# Changes to a minibinder against a DUF47 family protein

The target is a DUF47 family protein from Thermoprotei.

Target sequence: MSYADVIRNVSNALKNDLELSNLIQRTFRLDRHSLIRIMGKTTTTAYRRIHEQLAATIDRAIEKLRKGERDKGLDESERSEILLDLSRSLILIEYQRARDQISQDVANILINVINGLLDSVRQREINVDDLRKIFERGRALIDTFAVIAYEYGR

Starting binder: SNEAIRRMLNTLKRLAADLIEILERQGDGEDNDEKRRELRRIYDEAEELSRRARERDDDDDDDDDDDIDEIFEEFMDLADELQDVFQ

In silico complex, binder last:
Amino acid sequence: MSYADVIRNVSNALKNDLELSNLIQRTFRLDRHSLIRIMGKTTTTAYRRIHEQLAATIDRAIEKLRKGERDKGLDESERSEILLDLSRSLILIEYQRARDQISQDVANILINVINGLLDSVRQREINVDDLRKIFERGRALIDTFAVIAYEYGR
Amino acid sequence: SNEAIRRMLNTLKRLAADLIEILERQGDGEDNDEKRRELRRIYDEAEELSRRARERDDDDDDDDDDDIDEIFEEFMDLADELQDVFQ
Repeated sequence: MSYADVIRNVSNALKNDLELSNLIQRTFRLDRHSLIRIMGKTTTTAYRRIHEQLAATIDRAIEKLRKGERDKGLDESERSEILLDLSRSLILIEYQRARDQISQDVANILINVINGLLDSVRQREINVDDLRKIFERGRALIDTFAVIAYEYGR
Repeated sequence: SNEAIRRMLNTLKRLAADLIEILERQGDGEDNDEKRRELRRIYDEAEELSRRARERDDDDDDDDDDDIDEIFEEFMDLADELQDVFQ
């Protein structure tokens, strides 16, 4: 399995518990050289900083989705707030890449997670419980790379 | 740095488009017309920021890290303005 396979499977992992479990398992099974290459110049501290910001964003969305157990699905005001928070996260990731705080590979993985969450929020008819599960899977993915950054971060 | 600026701009453009689509679903009204005008203004400011950032990069090669910091803060300020439209 390669870095390209990790990127390719993020969208599927967000949609499905089995695909999430498979992606996490395969990521931990990557050889040491592949994991070091993915991390590149990314330090454990640099990843922890961006992970903290992204985790907070995802957790705020999950909380809104829990409170939003309503017949009408996702409220449009809540949708706009989640879209804004996720968009700020994309800007932050690009900023940290441009400052060489995270490698291109780490940035691309995080961007794919956030874009997958954005795509799900854009669905007009999405069930709030399904959306919450998608966000929980996104949280699990960025947490996976926190473990990798701890082991292989510079 | 020009690639990072382009990506940040594209993010703001897509956010503005998403917010405009939400307003379209809420229907027409003087309040929503004003919000759409403000979103367009903010979009135009992002385009102008991107243009100015590319021009500064041509003139000053010594401070790329400082330039990207300033540009990041300006893009985050524009995101805050978008949020204020919906408050």

All structures and binding effects here are model predictions, and experiments might show something different.

## 1. L15Q, I22F, D65N, F72L

These substitutions greatly reduce predicted affinity relative to the starting binder, which remains the template. In binder helix 1, L15 lies against target L83, L84 and S87; Q15 keeps only S87, adding a hydrogen bond. F22 gains target L83. In helix 3, L72 loses F72's hold on target I91 and L92, while position 65 stays unengaged. The pose shifts, and lost hydrophobic packing is the likely cost.

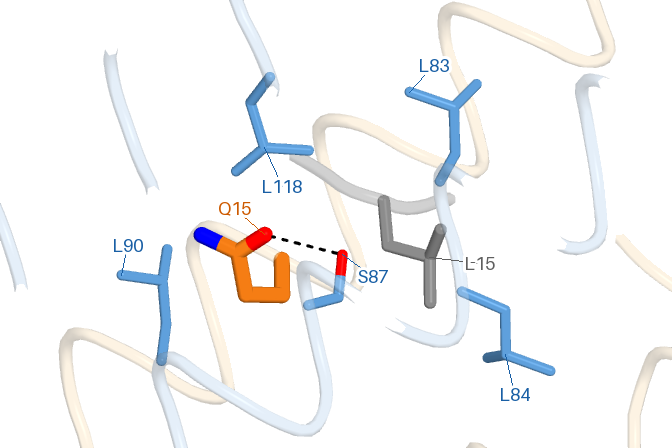
L15Q near target L83, L84 and S87, with the old side chain gray, the new one orange and target residues blue. Throughout, dashed lines are the polar contacts of just the one model drawn; the text follows the consensus of the predictions, so the two can differ.

## 2. L12A, D18E, D65E, M76G

This set makes for a much worse predicted binder. In helix 1, A12 only grazes target I91, and E18 keeps the salt bridge to target R122 but leaves L83. G76 gives up target R88 and I91 and may weaken helix 3. A new salt bridge from E65 to target R99 does not compensate.

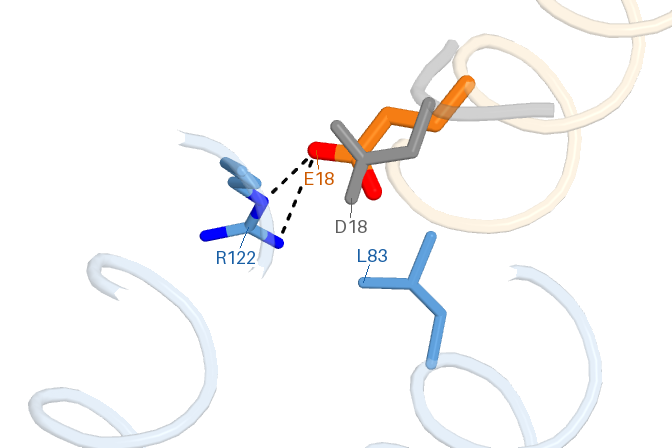
D18E beside target L83 and R122.

## 3. T11I, A17E, R54K, I68L

The computed effect on binding is essentially null, and the template stays. I11, in helix 1, meets target S87, L90 and I91 as threonine does. L68, in helix 3, adds target Y95 to A98, but binder D69 loses its salt bridge to target R99. Positions 17 and 54 make no lasting contact.

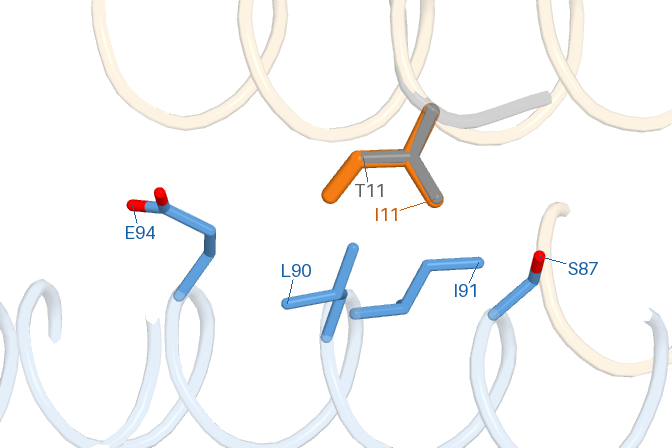
T11I among target S87, L90 and I91.

## 4. M8F, L19N, D69E, D80N

Put simply, this mutant is predicted to stick less tightly. F8, in helix 1, retains methionine's partners, target I91, E94 and Y95, and N19 trades packing for a hydrogen bond to target S80. The damage may lie in helix 3: E69 loses the hydrogen bond to target Y95 and the salt bridge to R99, and uncharged N80 cannot form one with target R88.

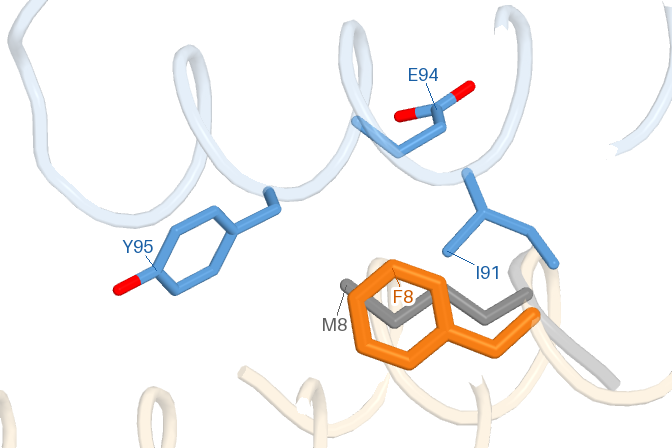
M8F beside target I91, E94 and Y95.

## 5. T11I, R25Y, D57Q, Q83E

With these changes, modelled binding improves, and all are carried into a new template. E83, in helix 3, stays against target L84 and adds a salt bridge to R88, a plausible source of the gain. Y25, in helix 1, gives up a salt bridge to target E76 but removes a positive charge near R79 and R124. I11 keeps the same neighbors, and Q57, in helix 2, stays off the target.

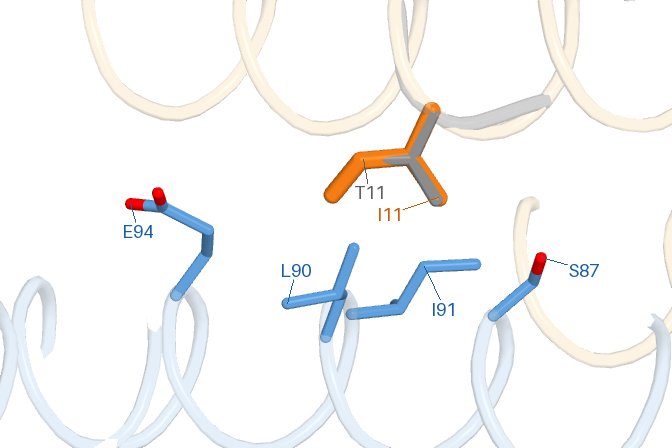
T11I next to target S87, L90 and I91.

## 6. L15Y, I22Y, D69G, E83D

These changes badly hurt predicted binding. No reliable complex emerges, so explanations rest on the template's contacts. The tyrosines may crowd the target surface from R79 to S87, while G69 has no side chain to offer target Y95 or R99.

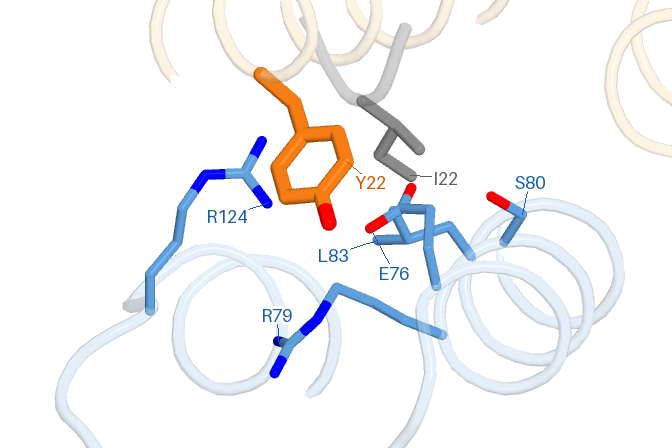
I22Y near target R79, S80 and L83.

## 7. R7M, I11L, F72L, A79V

These substitutions sharply reduce computed affinity. In helix 1, M7 forfeits the salt bridge to target E94, and L11 leaves target S87. V79, in helix 3, settles against target R88, but L72 again loses target I91 and L92, suggesting that leucine lacks the ring's reach.

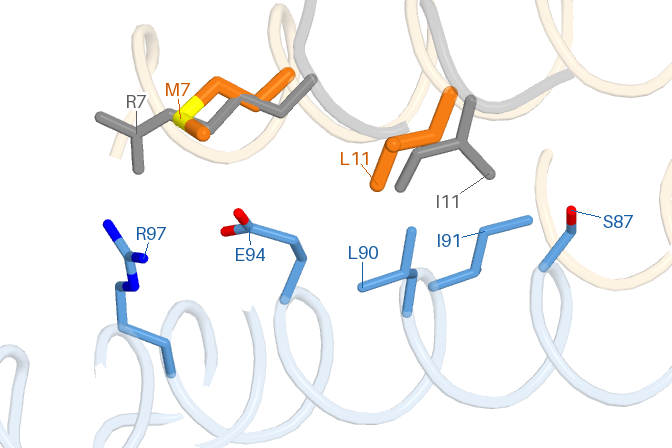
I11L and R7M near target S87, L90, I91 and E94.

## 8. A4Y, R7M, R14Y, M76W

This combination makes for a far worse binder in the prediction. Its placement is too uncertain to read contacts from. M7 cannot pair with target E94, and aromatic rings arrive where the template faces target A98, R122 and I91; any of these could be responsible.

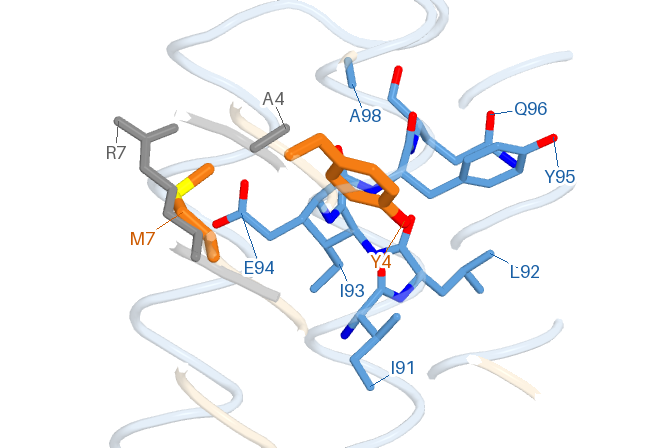
R7M and A4Y laid onto the template's pose, near target E94, Y95 and A98.

## 9. A4G, M8W, D80E, E83N

The predicted effect on binding is unfavorable. W8 keeps methionine's partners and E80 still pairs with target R88, but N83 loses its own salt bridge to that arginine, a possible cause. G4 and binder I68 both lose touch with target A98.

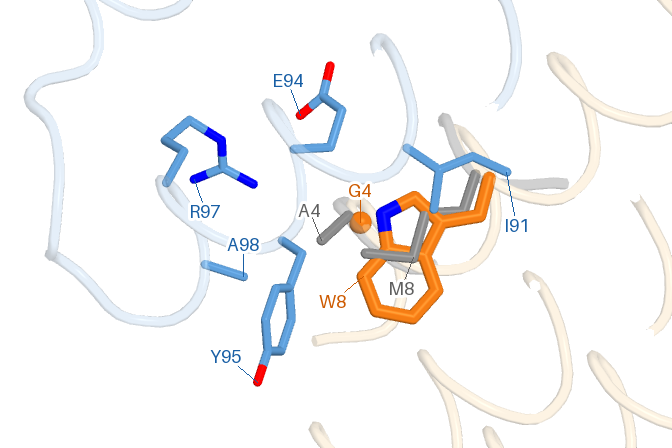
M8W and A4G near target I91, E94, Y95 and A98.

## 10. Y25R, I68L, M76R, V85I

This mutant is expected to stick about as well as the template, which is retained. R25 regains the salt bridge to target E76, along with the like charges nearby. In helix 3, L68 and R76 come away from the target and I85 stays clear, while binder F75 picks up target I91. The contacts at 68 and 76 therefore seem dispensable in this combination.

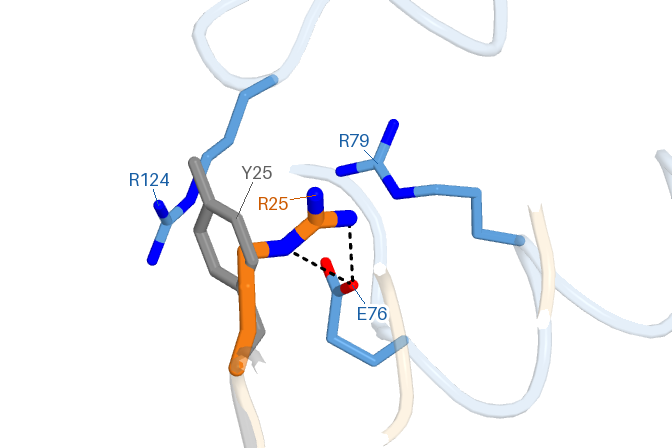
Y25R among target E76, R79 and R124.

## 11. I11Y, D18L, F72Y, M76D

Here, computed binding suffers severely. With no dependable structure, the reasons are conjecture. L18 cannot pair with target R122, and the other changes bring hydroxyls or a charge to positions that surround hydrophobic target I91.

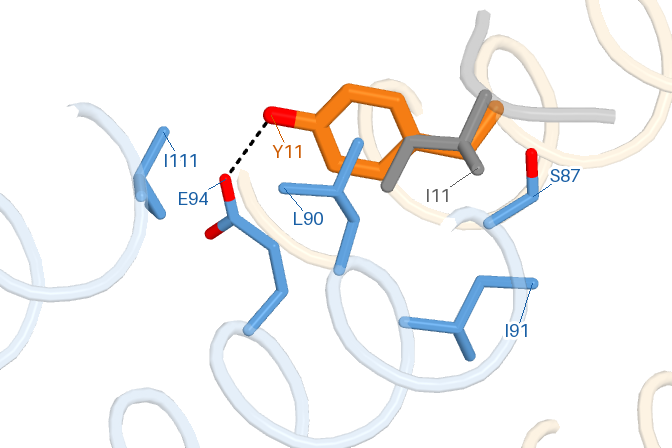
I11Y near target S87, L90 and I91.

## 12. M8V, L15W, Y25Q, D69L

These changes do heavy harm to predicted binding. The model finds no convincing arrangement. Tryptophan may overfill leucine's place against target L83, L84 and S87, and L69 can make neither of aspartate's polar links to target Y95 and R99.

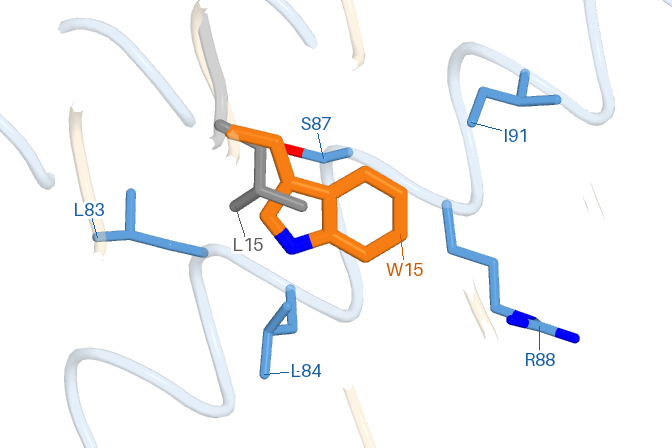
L15W beside target L83, L84 and S87.

## 13. E21P, I22L, I68M, F86Y

These substitutions lower modelled affinity by a wide margin. P21 removes a salt bridge to target R124 and, lacking a backbone NH, probably distorts helix 1. Consistent with that, L22 leaves target R79 and binder D18 leaves target L83. In helix 3, M68 only brushes target Y95 and A98, while Y86 keeps target S80.

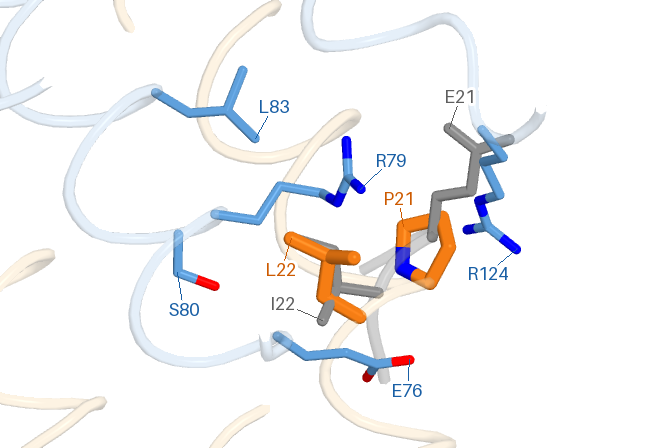
I22L and E21P near target R79, S80 and R124.

## 14. L15I, I22Y, F72S, D80W

This mutant is predicted to be a much poorer binder. No trustworthy pose is available. Serine is probably too small and polar to cover target I91, L92 and Y95, and W80 removes a charge partner for target R88. The effects of I15 and Y22 cannot be separated from these.

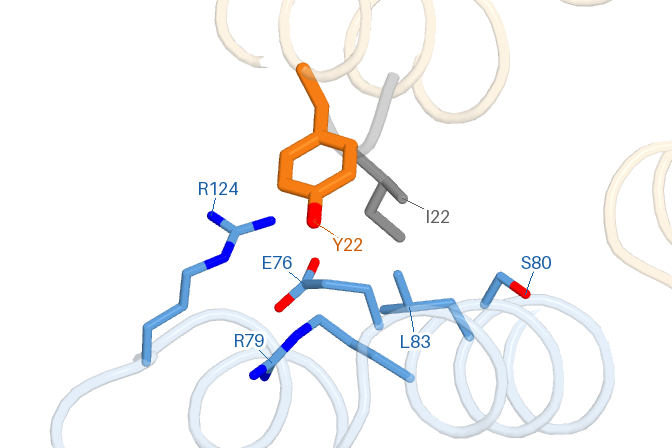
I22Y laid onto the template's pose, near target R79, S80 and L83.

## 15. A4F, I22V, A79V, F86L

The computed effect on binding is favorable, and this mutant becomes the template. Early in helix 1, A4 hardly reaches target A98, whereas F4 spreads across E94, Y95 and A98. V22 keeps target S80 and exchanges R79 for E76, which binder Q26 now touches too. V79 rests against target R88, while L86 eases away from S80. The added packing may explain the gain, though no change is isolated, and A79V also appears in the much weaker prediction for mutant 7.

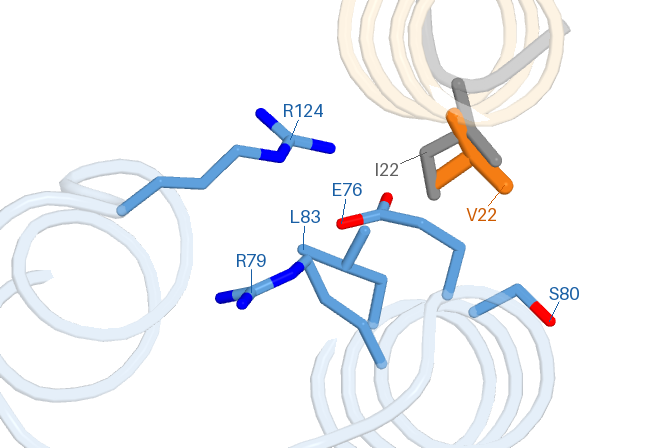
I22V near target E76, R79 and S80.

## 16. D18K, L19M, F72I, E83A

Put simply, this mutant is expected to stick far less tightly. The binder cannot be placed with confidence. K18 would set a positive charge beside target R122, A83 cannot pair with target R88, and I72 lacks the ring that spans target I91, L92 and Y95.

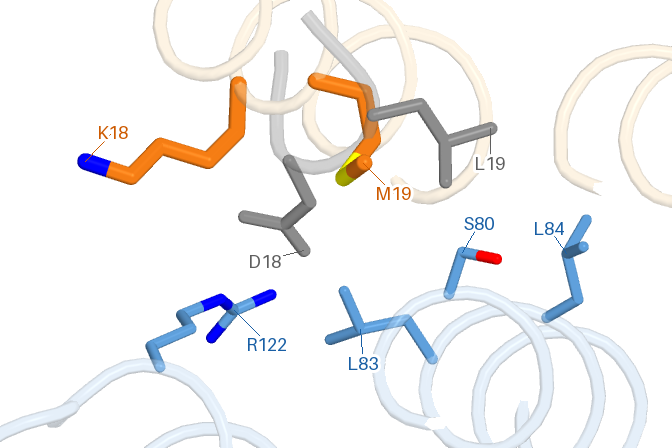
D18K and L19M laid onto the template's pose, near target S80, L83 and R122.

## 17. I11S, D18E, L19I, V22I

With these changes, predicted binding suffers greatly. Small, polar S11 scarcely meets target L90 and I91. E18 again keeps target R122 but loses L83, I19 leaves target S80, and I22 leaves target E76. Binder E21 also loses target R124, so helix 1 appears to loosen along much of its length.

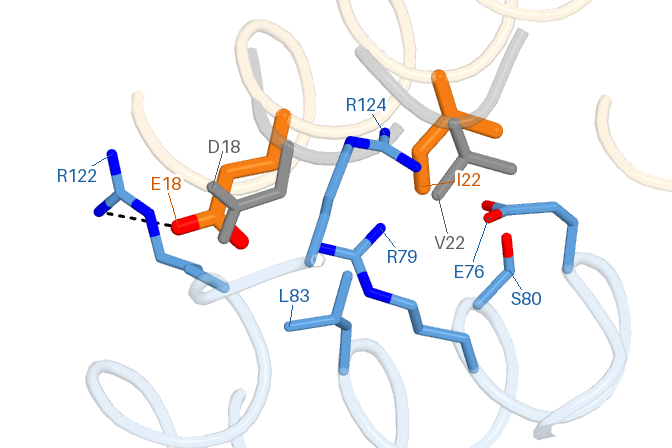
V22I and D18E near target E76, S80, L83 and R122.

## 18. M8W, R14W, V22K, L86N

These changes hurt computed binding considerably. W8 adds target E94, Y95 and a hydrogen bond to the I91 backbone, W14 stays against target R122, and N86 reaches target L84. However, K22 makes only glancing contacts, and binder F4, D18 and L19 lose packing against target Y95, R122 and S80, respectively. The larger side chains may disturb the seating of helix 1.

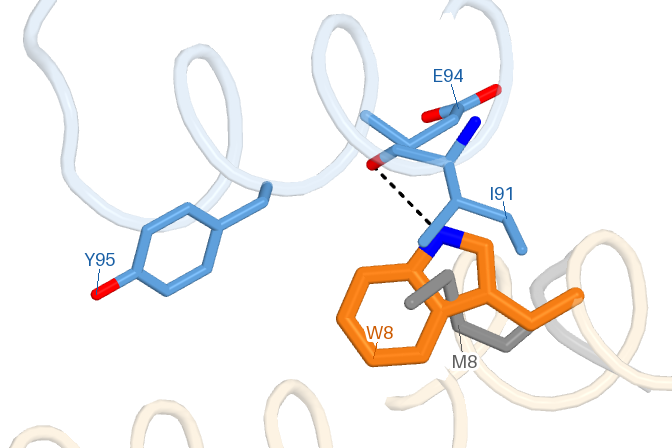
M8W beside target I91, E94 and Y95.

## What the target wants

The best design by prediction is mutant 15, carrying A4F, T11I, I22V, R25Y, D57Q, A79V, Q83E and F86L.

Final binder: SNEFIRRMLNILKRLAADLIEVLEYQGDGEDNDEKRRELRRIYDEAEELSRRARERQDDDDDDDDDDIDEIFEEFMDLVDELEDVLQ

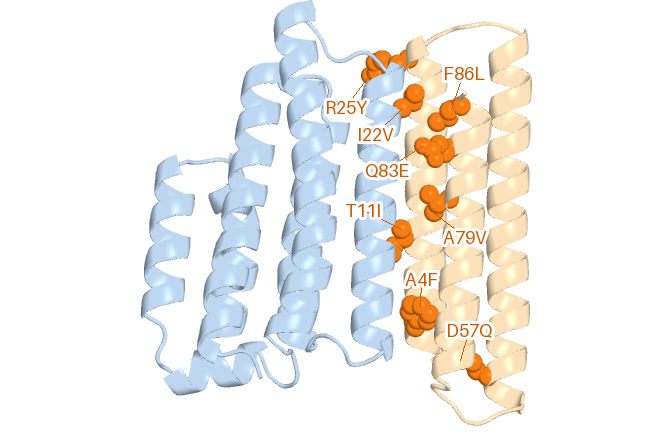
The final complex, with the target pale blue, the binder pale orange and side chains that differ from the start as orange spheres.

Because changes come in groups, preferences at single positions are inferences. The predictions favor a hydrophobic center on binder helices 1 and 3: leucine at 15 against target L83, L84 and S87, and phenylalanine at 72 across target I91, L92 and Y95. Every mutant that replaces either fares far worse. Around them, the favored side chains are phenylalanine at 4, methionine at 8, leucine at 19, and compact, β-branched ones at 11 (isoleucine or threonine) and 22 (valine or isoleucine).

At the edges, the predictions favor acids facing the target's arginines: D18 with R122, E21 with R124, D69 with R99, and D80 and E83 with R88. Binder R7 complements target E94. Positions 25, 68 and 76 tolerate some substitution.

They disfavor aromatic rings at 8, 11, 15 and 22, proline within helix 1, and removing or reversing the acidic charges. Even lengthening aspartate to glutamate at 18 or 69 comes with lost contacts and weaker predicted binding.